The target was a NUDIX hydrolase from Noviherbaspirillum sp., possibly a single domain of it.

Target sequence: MFKKPAPVSVGIIPSSTPGHIILVERSDGGIALPGGNVDEMEDASAALNREVFEETGLELDVSQWRLFYSAITPHNKLLLFSYYPQPVALPLAFTPNDEVLRVFSAAWNTPLKFPLHETAVQKWSMGAALVPAQPACTETWLQIGEGNADGFRSDDTRHPVRDAA

Starting nanobody, numbered sequentially along the chain: QVQLAESGGGLVQPGGSLRLSCSASGGLGSIDLIGWYRQAPGKQRELVASILLQFGVNTNYADSVKGRFTISRDNVEKRVYLEMNNLKPEDTAVYYCNAIEGLKFYWGQGTQVTVSS

Structure prediction before any mutation:
Amino acid sequence: MFKKPAPVSVGIIPSSTPGHIILVERSDGGIALPGGNVDEMEDASAALNREVFEETGLELDVSQWRLFYSAITPHNKLLLFSYYPQPVALPLAFTPNDEVLRVFSAAWNTPLKFPLHETAVQKWSMGAALVPAQPACTETWLQIGEGNADGFRSDDTRHPVRDAA
Amino acid sequence: QVQLAESGGGLVQPGGSLRLSCSASGGLGSIDLIGWYRQAPGKQRELVASILLQFGVNTNYADSVKGRFTISRDNVEKRVYLEMNNLKPEDTAVYYCNAIEGLKFYWGQGTQVTVSS
Repeated sequence: MFKKPAPVSVGIIPSSTPGHIILVERSDGGIALPGGNVDEMEDASAALNREVFEETGLELDVSQWRLFYSAITPHNKLLLFSYYPQPVALPLAFTPNDEVLRVFSAAWNTPLKFPLHETAVQKWSMGAALVPAQPACTETWLQIGEGNADGFRSDDTRHPVRDAA
Repeated sequence: QVQLAESGGGLVQPGGSLRLSCSASGGLGSIDLIGWYRQAPGKQRELVASILLQFGVNTNYADSVKGRFTISRDNVEKRVYLEMNNLKPEDTAVYYCNAIEGLKFYWGQGTQVTVSS
């Protein structure tokens, strides 16, 4: 019986250490964001929360995840990137398993095994390029696409992603 | 509960164009992402294009349709379109609209696209 290609749900979790995110060291090598396949009868937030718990031991509020970026792999698989909106402390204890050697906090720009994970973290870290769903301030945006007109310097401090690339 | 409706399918000759439309009950305001998938007879359902409706512009296309298909949103009509140009016989399939709202998946019933002489 054929299964449709499952999307992958991937999470960015800010660490309680400023400028850090929670990462996993994979047993097959490399450092990555936690995440995994969305099962056929599962929604993307449930899949992400389940994979995060399995891979890190973290029990997070499934309703808090915010989808902010998506990408497609060369094999036509959809990746769904969500962020957790509050900083999270590392679990007090973690037992390595066959898939994950350790859970740790590291700077957001730590090299990652998967280029699409790095891209998603960069988009998340540039806050000014990602409009929060904080609606009322309609004019906060507008546009990233201005090359570096507001300069990397000002974009790093502020600006929405509405029409910006 | 989101209900999706597709329209715009039909029969077209090779090289022709069609525009598919997807609407959601209650509009697009709570929808995070709309994807178009297609399934040809005897084949697995495959992603054609997707558009993230929050957080700026983020679109994705399968390699087989890049440069020929364009996914877009219309905020006035509250619809997502898949504009299909230079259609080929291998584009023949049932096209499904998929929506993600609150990270839950919803599917339309599909619309047939047939590219044939």

All structures and binding outcomes described here were computed, not measured.

## Mutant 1: F55W

F55W, in CDR2, scored about level with the starting nanobody, which remained the current lead. The binder's Phe55 had rested against the target's Phe68 and Pro132. Tryptophan kept only the Phe68 contact, so the larger ring brought no evident benefit.

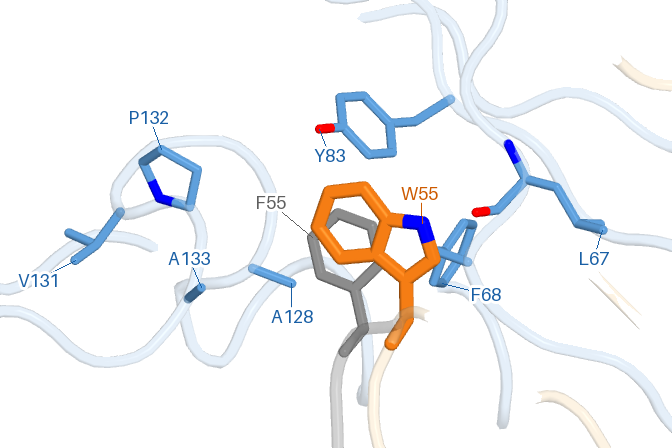
F55W near the target's Phe68 and Pro132, with the old side chain in gray, the new one in orange and target residues in blue. Throughout, dashed lines are the polar contacts of just the one model drawn; the text goes by what most predictions agree on, which may be fewer bonds.

## Mutant 2: F105Y

The CDR3 mutation F105Y was predicted to weaken binding. Phe105 had nestled among the target's Pro7, Asp43, Ala44 and Leu80. Tyrosine kept Pro7 and reached Val38 but lost the other three, and the nanobody moved on the target. The added hydroxyl probably suited this largely nonpolar site poorly, since a buried polar group needs both room and a hydrogen-bond partner.

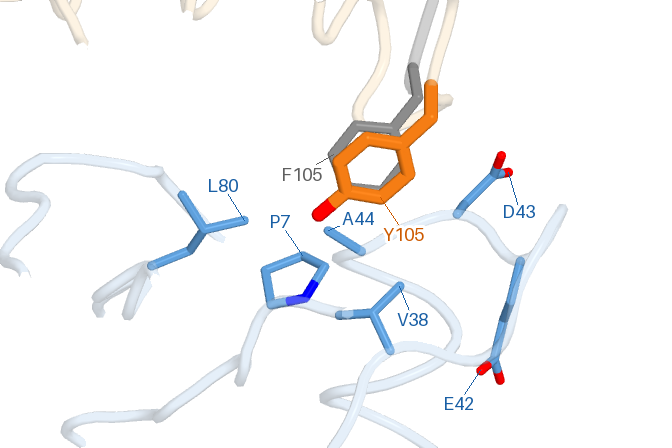
F105Y among the target's Pro7, Val38, Asp43, Ala44 and Leu80.

## Mutant 3: F55G

Predicted affinity was essentially unchanged by F55G. Removing the side chain ended this CDR2 position's contacts with the target's Phe68 and Pro132, and the binder settled somewhat differently. That a whole aromatic ring could go at no clear cost suggested that those contacts contributed little.

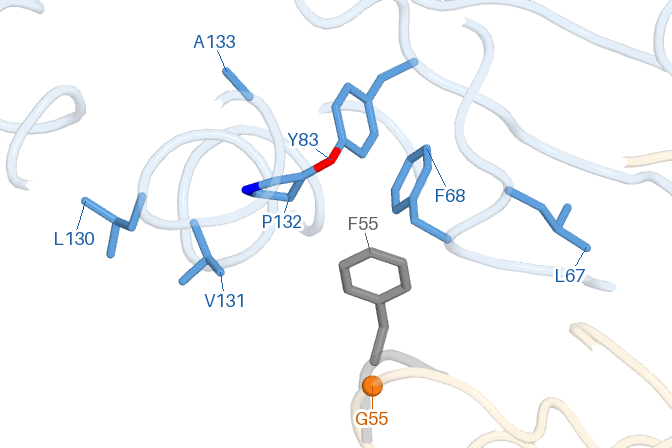
F55G beside the target's Leu67, Phe68 and Pro132.

## Mutant 4: F55V

F55V was expected neither to help nor to hurt. Where phenylalanine had lain against the target's Phe68 and Pro132, the shorter valine only grazed Leu67 and Phe68. Large, small and absent side chains had now all been tolerated at this position.

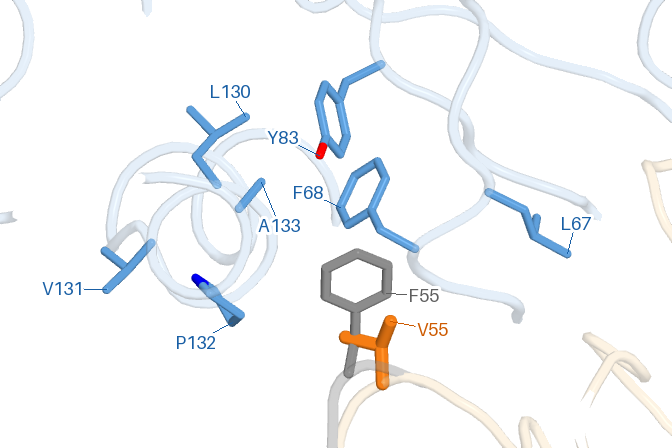
F55V with the target's Leu67, Phe68 and Pro132.

## Mutant 5: G56S

G56S, the next position along CDR2, scored about the same as the current lead. Neither glycine nor serine made lasting contact with the target. The loop apparently accepted a small polar side chain here without needing glycine's unusual backbone freedom.

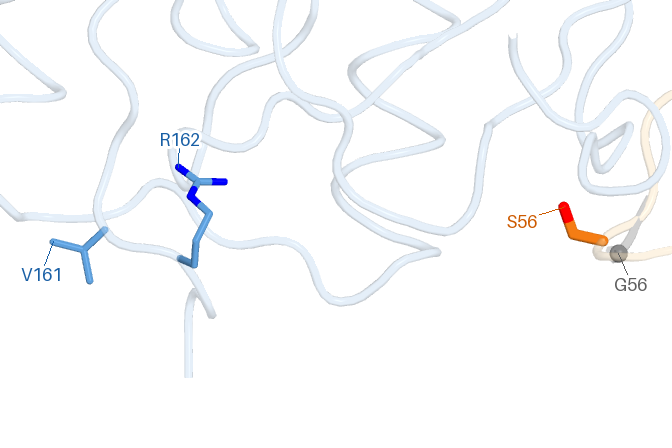
G56S with the target's Val161 and Arg162.

## Mutant 6: G29S and F55W

Pairing G29S in CDR1 with F55W left predicted affinity about where it was. Position 29 did not engage the target before or after. In an altered binding position, Trp55 gave up the target's Pro132 and lay against Phe68, Tyr83 and Phe152, while the binder's framework Arg45 reached the target's Lys4. These extra contacts did not add up to a predicted gain.

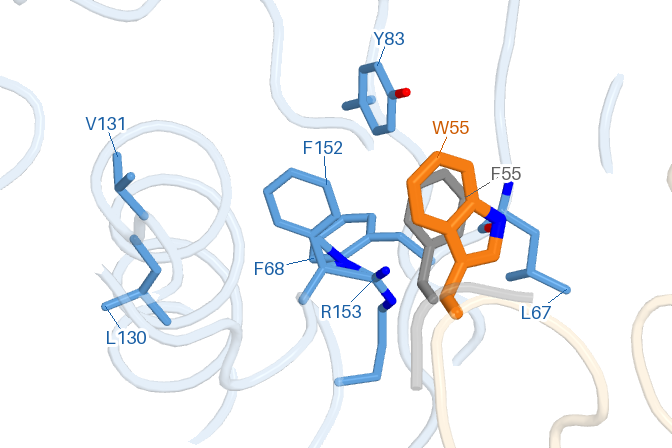
F55W among the target's Phe68, Tyr83 and Phe152.

## Mutant 7: L103I

With L103I in CDR3, predicted affinity decreased sharply. Leu103 had formed a backbone-to-backbone hydrogen bond with the target's Ala44, and had fitted against Ala44 and Ser45 in a helix and Trp65 and Leu67 nearby. Isoleucine lost the hydrogen bond and met only Ser45 and Val62 as the binder moved.

The two residues are isomers, but isoleucine branches at the beta carbon, right beside the backbone. That bulk may have prevented the close approach the hydrogen bond required.

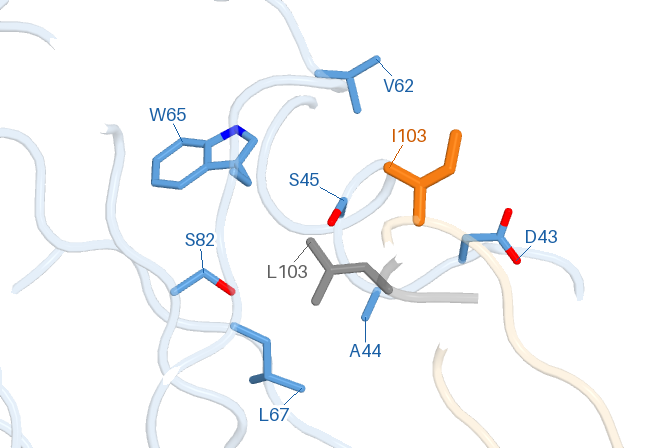
L103I with the target's Ala44, Ser45, Val62, Trp65 and Leu67.

## Mutant 8: D32N and F105D

The mutant carrying D32N in CDR1 and F105D in CDR3 scored far below the current lead. Asn32 sat more firmly against the target's Leu67 than aspartate had. Asp105, however, lost phenylalanine's contacts with the target's Pro7, Ala44 and Leu80 and merely brushed Asp43. The binder changed position, and its Leu103 came away from the target's Leu67.

A carboxylate in a nonpolar site, next to another carboxylate, was a plausible cause, although the two mutations were not tested separately.

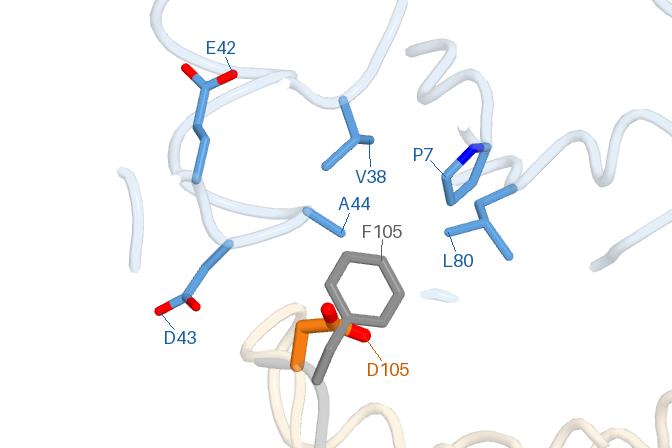
F105D near the target's Pro7, Asp43, Ala44 and Leu80.

## Mutant 9: F55Y

F55Y made no appreciable difference to predicted binding. Tyrosine kept the target's Phe68 and exchanged Pro132 for Leu67, with some movement of the binder. The same added hydroxyl that had been costly at binder position 105 was harmless here, presumably because this site was less confining.

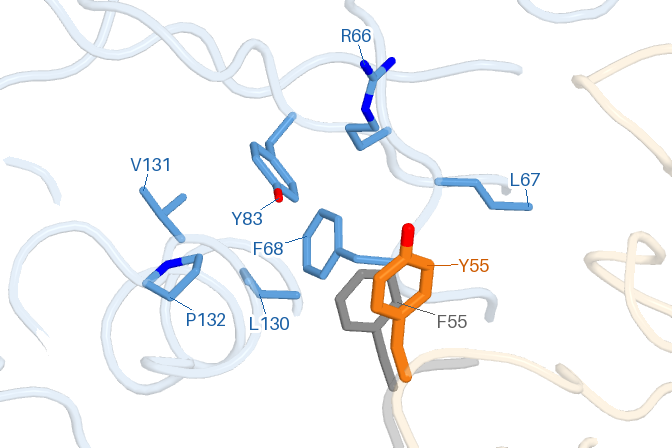
F55Y alongside the target's Leu67, Phe68 and Pro132.

## Mutant 10: N58M

N58M, in CDR2, was predicted to bind much more weakly. Asn58 had leaned on the target's Tyr69 and formed hydrogen bonds with Ser70, including one to its backbone, along a beta strand. The mutant could not be placed reliably on the target, so its contacts were unknown. Methionine lacks asparagine's amide, and losing that hydrogen-bonding group was the likely problem.

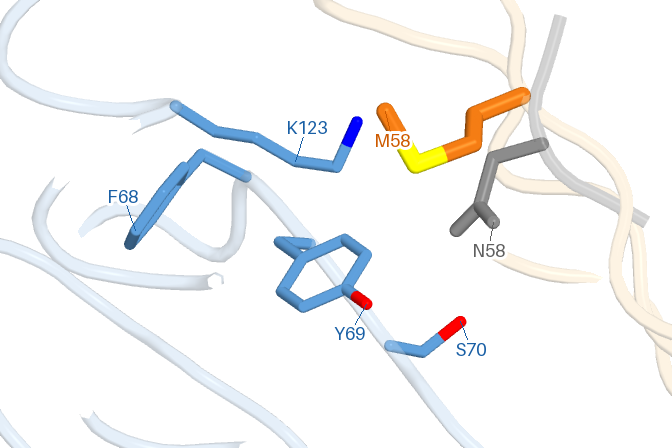
N58M by the target's Phe68, Tyr69 and Ser70.

## Mutant 11: L52P

Another CDR2 mutation, L52P, was expected to hurt. Leu52 had covered the target's Leu67, Phe68 and Tyr69, whereas proline held none of them. As the binder repositioned, its Asn58 and Asn60 each lost a hydrogen bond to the target's Ser70. A new salt bridge from the binder's Lys104 to the target's Asp43 did not compensate. Proline shortens the hydrophobic reach and constrains the backbone, and either effect could have disturbed the neighboring bonds.

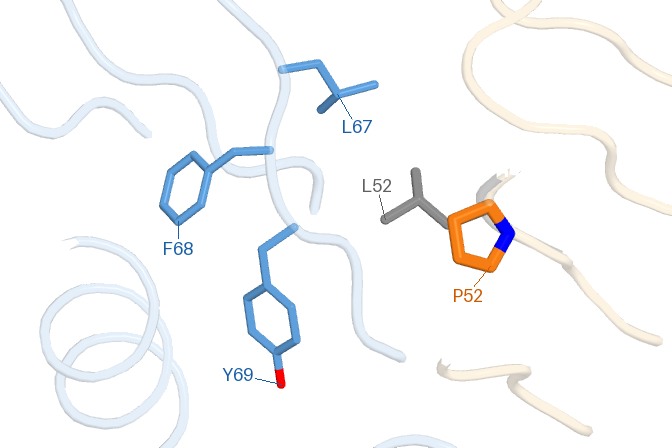
L52P facing the target's Leu67, Phe68 and Tyr69.

## Mutant 12: G56E

G56E was predicted to strengthen binding, and this mutant became the current lead. Like the glycine before it, Glu56 in CDR2 had no persistent partner on the target in this model, so direct contacts did not explain the gain. Because serine had made no difference here, glutamate's charge or length seemed more relevant than simply replacing glycine.

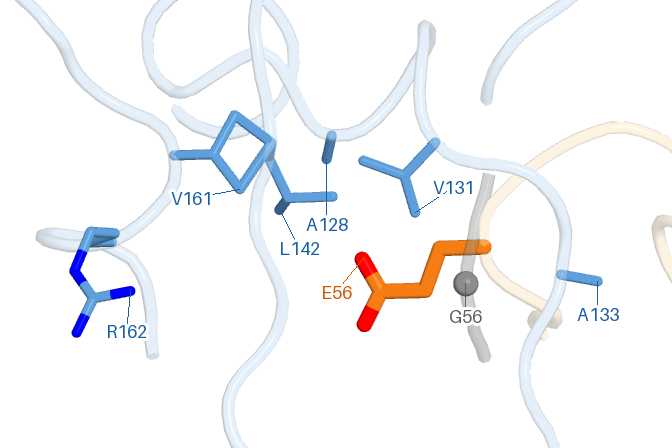
G56E with the target's Ala128, Val131, Val161 and Arg162.

## Mutant 13: F55W

Added to the current lead with its Glu56, F55W again scored about level and was not kept. Phe55 had contacted only the target's Phe68 in this background, and tryptophan added Tyr83. Near the target's N-terminus, the binder's Tyr37 and Trp107 left Phe2, while its Arg45 met the target's Pro5 and its Trp107 met the target's Lys4. These framework contacts appeared to be interchangeable at little cost.

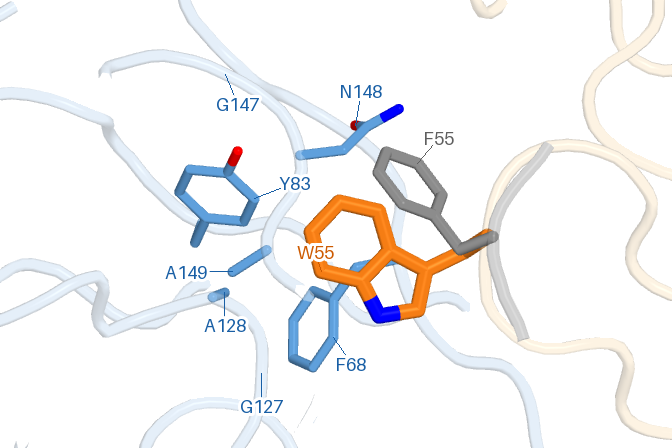
F55W next to the target's Phe68 and Tyr83.

## Mutant 14: G102N

Predicted affinity increased with G102N in CDR3, which joined G56E in the current lead. Gly102 had just skimmed the target's Ser45, and asparagine made no lasting contact. The binder's Tyr37 also lost touch with the target's Phe2. The contacts therefore offered no explanation. Asparagine may have favored a useful loop shape beside position 103, but that was conjecture.

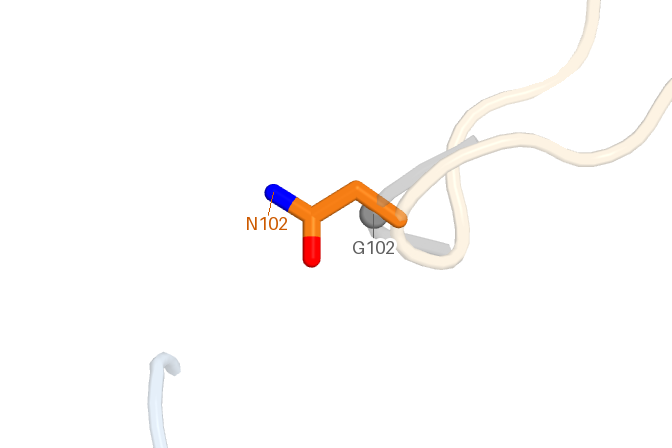
G102N, with no target residue near enough to be drawn.

## Mutant 15: T59Y and L103H

Together, T59Y in CDR2 and L103H in CDR3 scored above the current lead, and both were carried forward. Position 59 did not engage the target as either residue. His103 preserved leucine's backbone hydrogen bond to the target's Ala44 and its fit against Ala44, Ser45, Trp65 and Leu67, then added a hydrogen bond to the backbone of Trp65. The binder's Lys104 went from resting against the target's Asp43 to forming a salt bridge with it, while its Phe105 let go of Asp43.

Histidine, like leucine and unlike isoleucine, is unbranched at the beta carbon, and its ring can also form hydrogen bonds. This offered an attractive explanation, but neither mutation was tested alone, so the gain belonged to the pair.

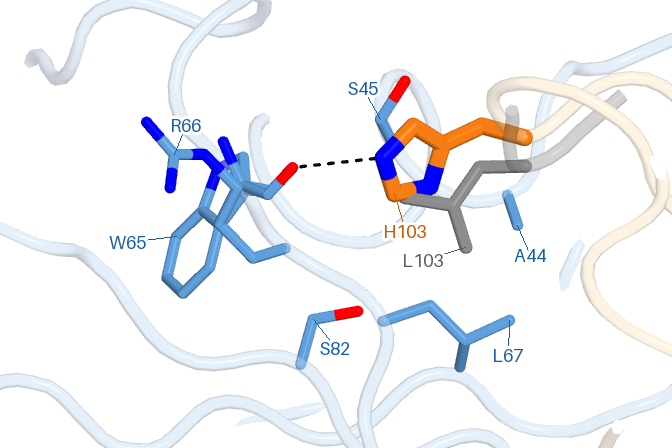
L103H among the target's Ala44, Ser45, Trp65 and Leu67.

## Mutant 16: F55Y and Y59F

Combining F55Y and Y59F, both in CDR2, was predicted to leave binding much as it was, and neither was retained. Tyr55 kept phenylalanine's contact with the target's Phe68 and added Pro160. Position 59 still had no regular target partner, and nothing suggested that its hydroxyl mattered.

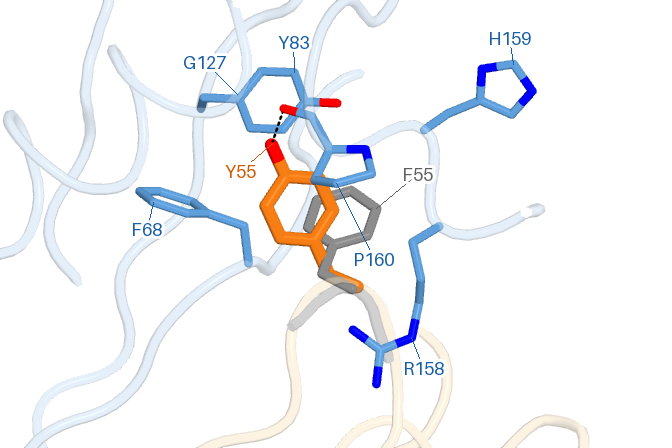
F55Y near the target's Phe68 and Pro160, with the previous binder superimposed on the new pose.

## Mutant 17: L33R and F55P

L33R in CDR1, together with F55P in CDR2, was predicted to weaken binding greatly. Leu33 had lightly touched the target's Ser70, Leu78 and Leu80, and Phe55 had lain against the target's Phe68. No dependable binding arrangement emerged for the mutant. Arginine may have pushed a long, charged side chain into a hydrophobic patch, or proline may have distorted CDR2. The pair could not distinguish these possibilities.

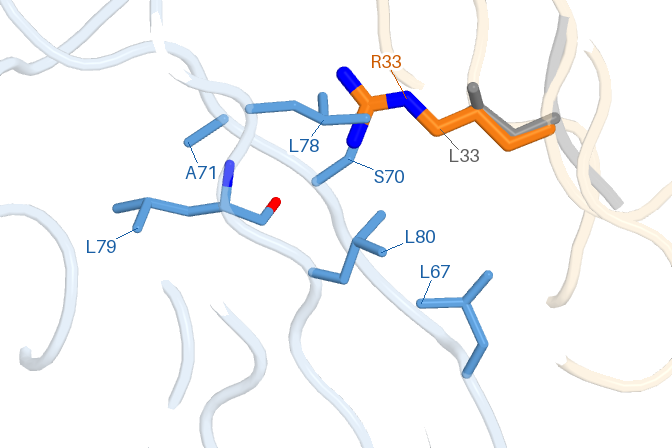
L33R near the target's Ser70, Leu78 and Leu80, with the mutant superimposed on the earlier design's pose.

## The resulting design

The best design overall was mutant 15, carrying G56E, T59Y, G102N and L103H. It scored far above the starting nanobody, and its interface was modelled with confidence. In this model, Glu56 formed a salt bridge with the target's Lys123. That offered a possible reason for preferring glutamate, although the bridge had not been evident when the mutation was introduced.

Final sequence: QVQLAESGGGLVQPGGSLRLSCSASGGLGSIDLIGWYRQAPGKQRELVASILLQFEVNYNYADSVKGRFTISRDNVEKRVYLEMNNLKPEDTAVYYCNAIENHKFYWGQGTQVTVSS

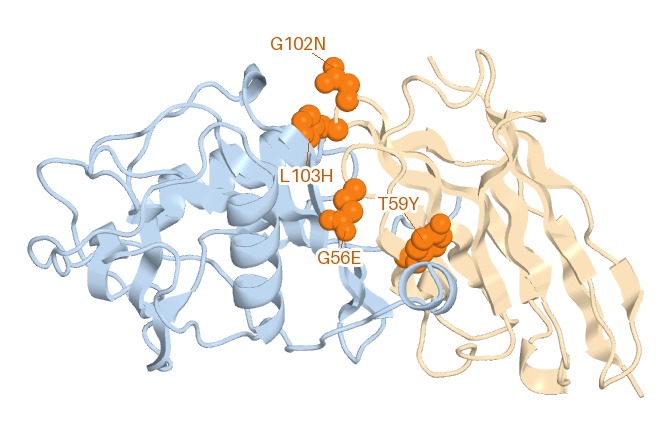
The final complex, with the target in pale blue, the binder in pale orange and the side chains that differ from the start as orange spheres.

## What the predictions favored

Two regions of the binder carried the interface. The first ran along the target's strand from Leu67 to Ile72. Here the predictions favored a hydrophobic leucine at binder position 52 and asparagines at 58 and 60 to hydrogen-bond with the target's Ser70, though position 60 was never varied. The binder's Leu47, also untested, covered the target's Ile72 and Leu78.

The second was CDR3, around the target's Asp43 and Ala44. Binder position 103 suited leucine or histidine, which filled the space by the target's Trp65 and Leu67 while preserving the backbone bond to Ala44. Position 105 favored a nonpolar phenylalanine ring against the target's Pro7, Ala44 and Leu80. Between them, the binder's Lys104 complemented the target's Asp43.

Glutamate at binder position 56 and asparagine at 102 each increased predicted affinity, for less certain reasons. Position 55 accepted everything from glycine to tryptophan among the single mutations, without benefit. The predictions argued against beta branching at 103, a hydroxyl on the ring at 105, proline at 52 and replacing the amide at 58 with methionine. Aspartate at 105, arginine at 33 and proline at 55 were also suspect, though each was seen only alongside another mutation.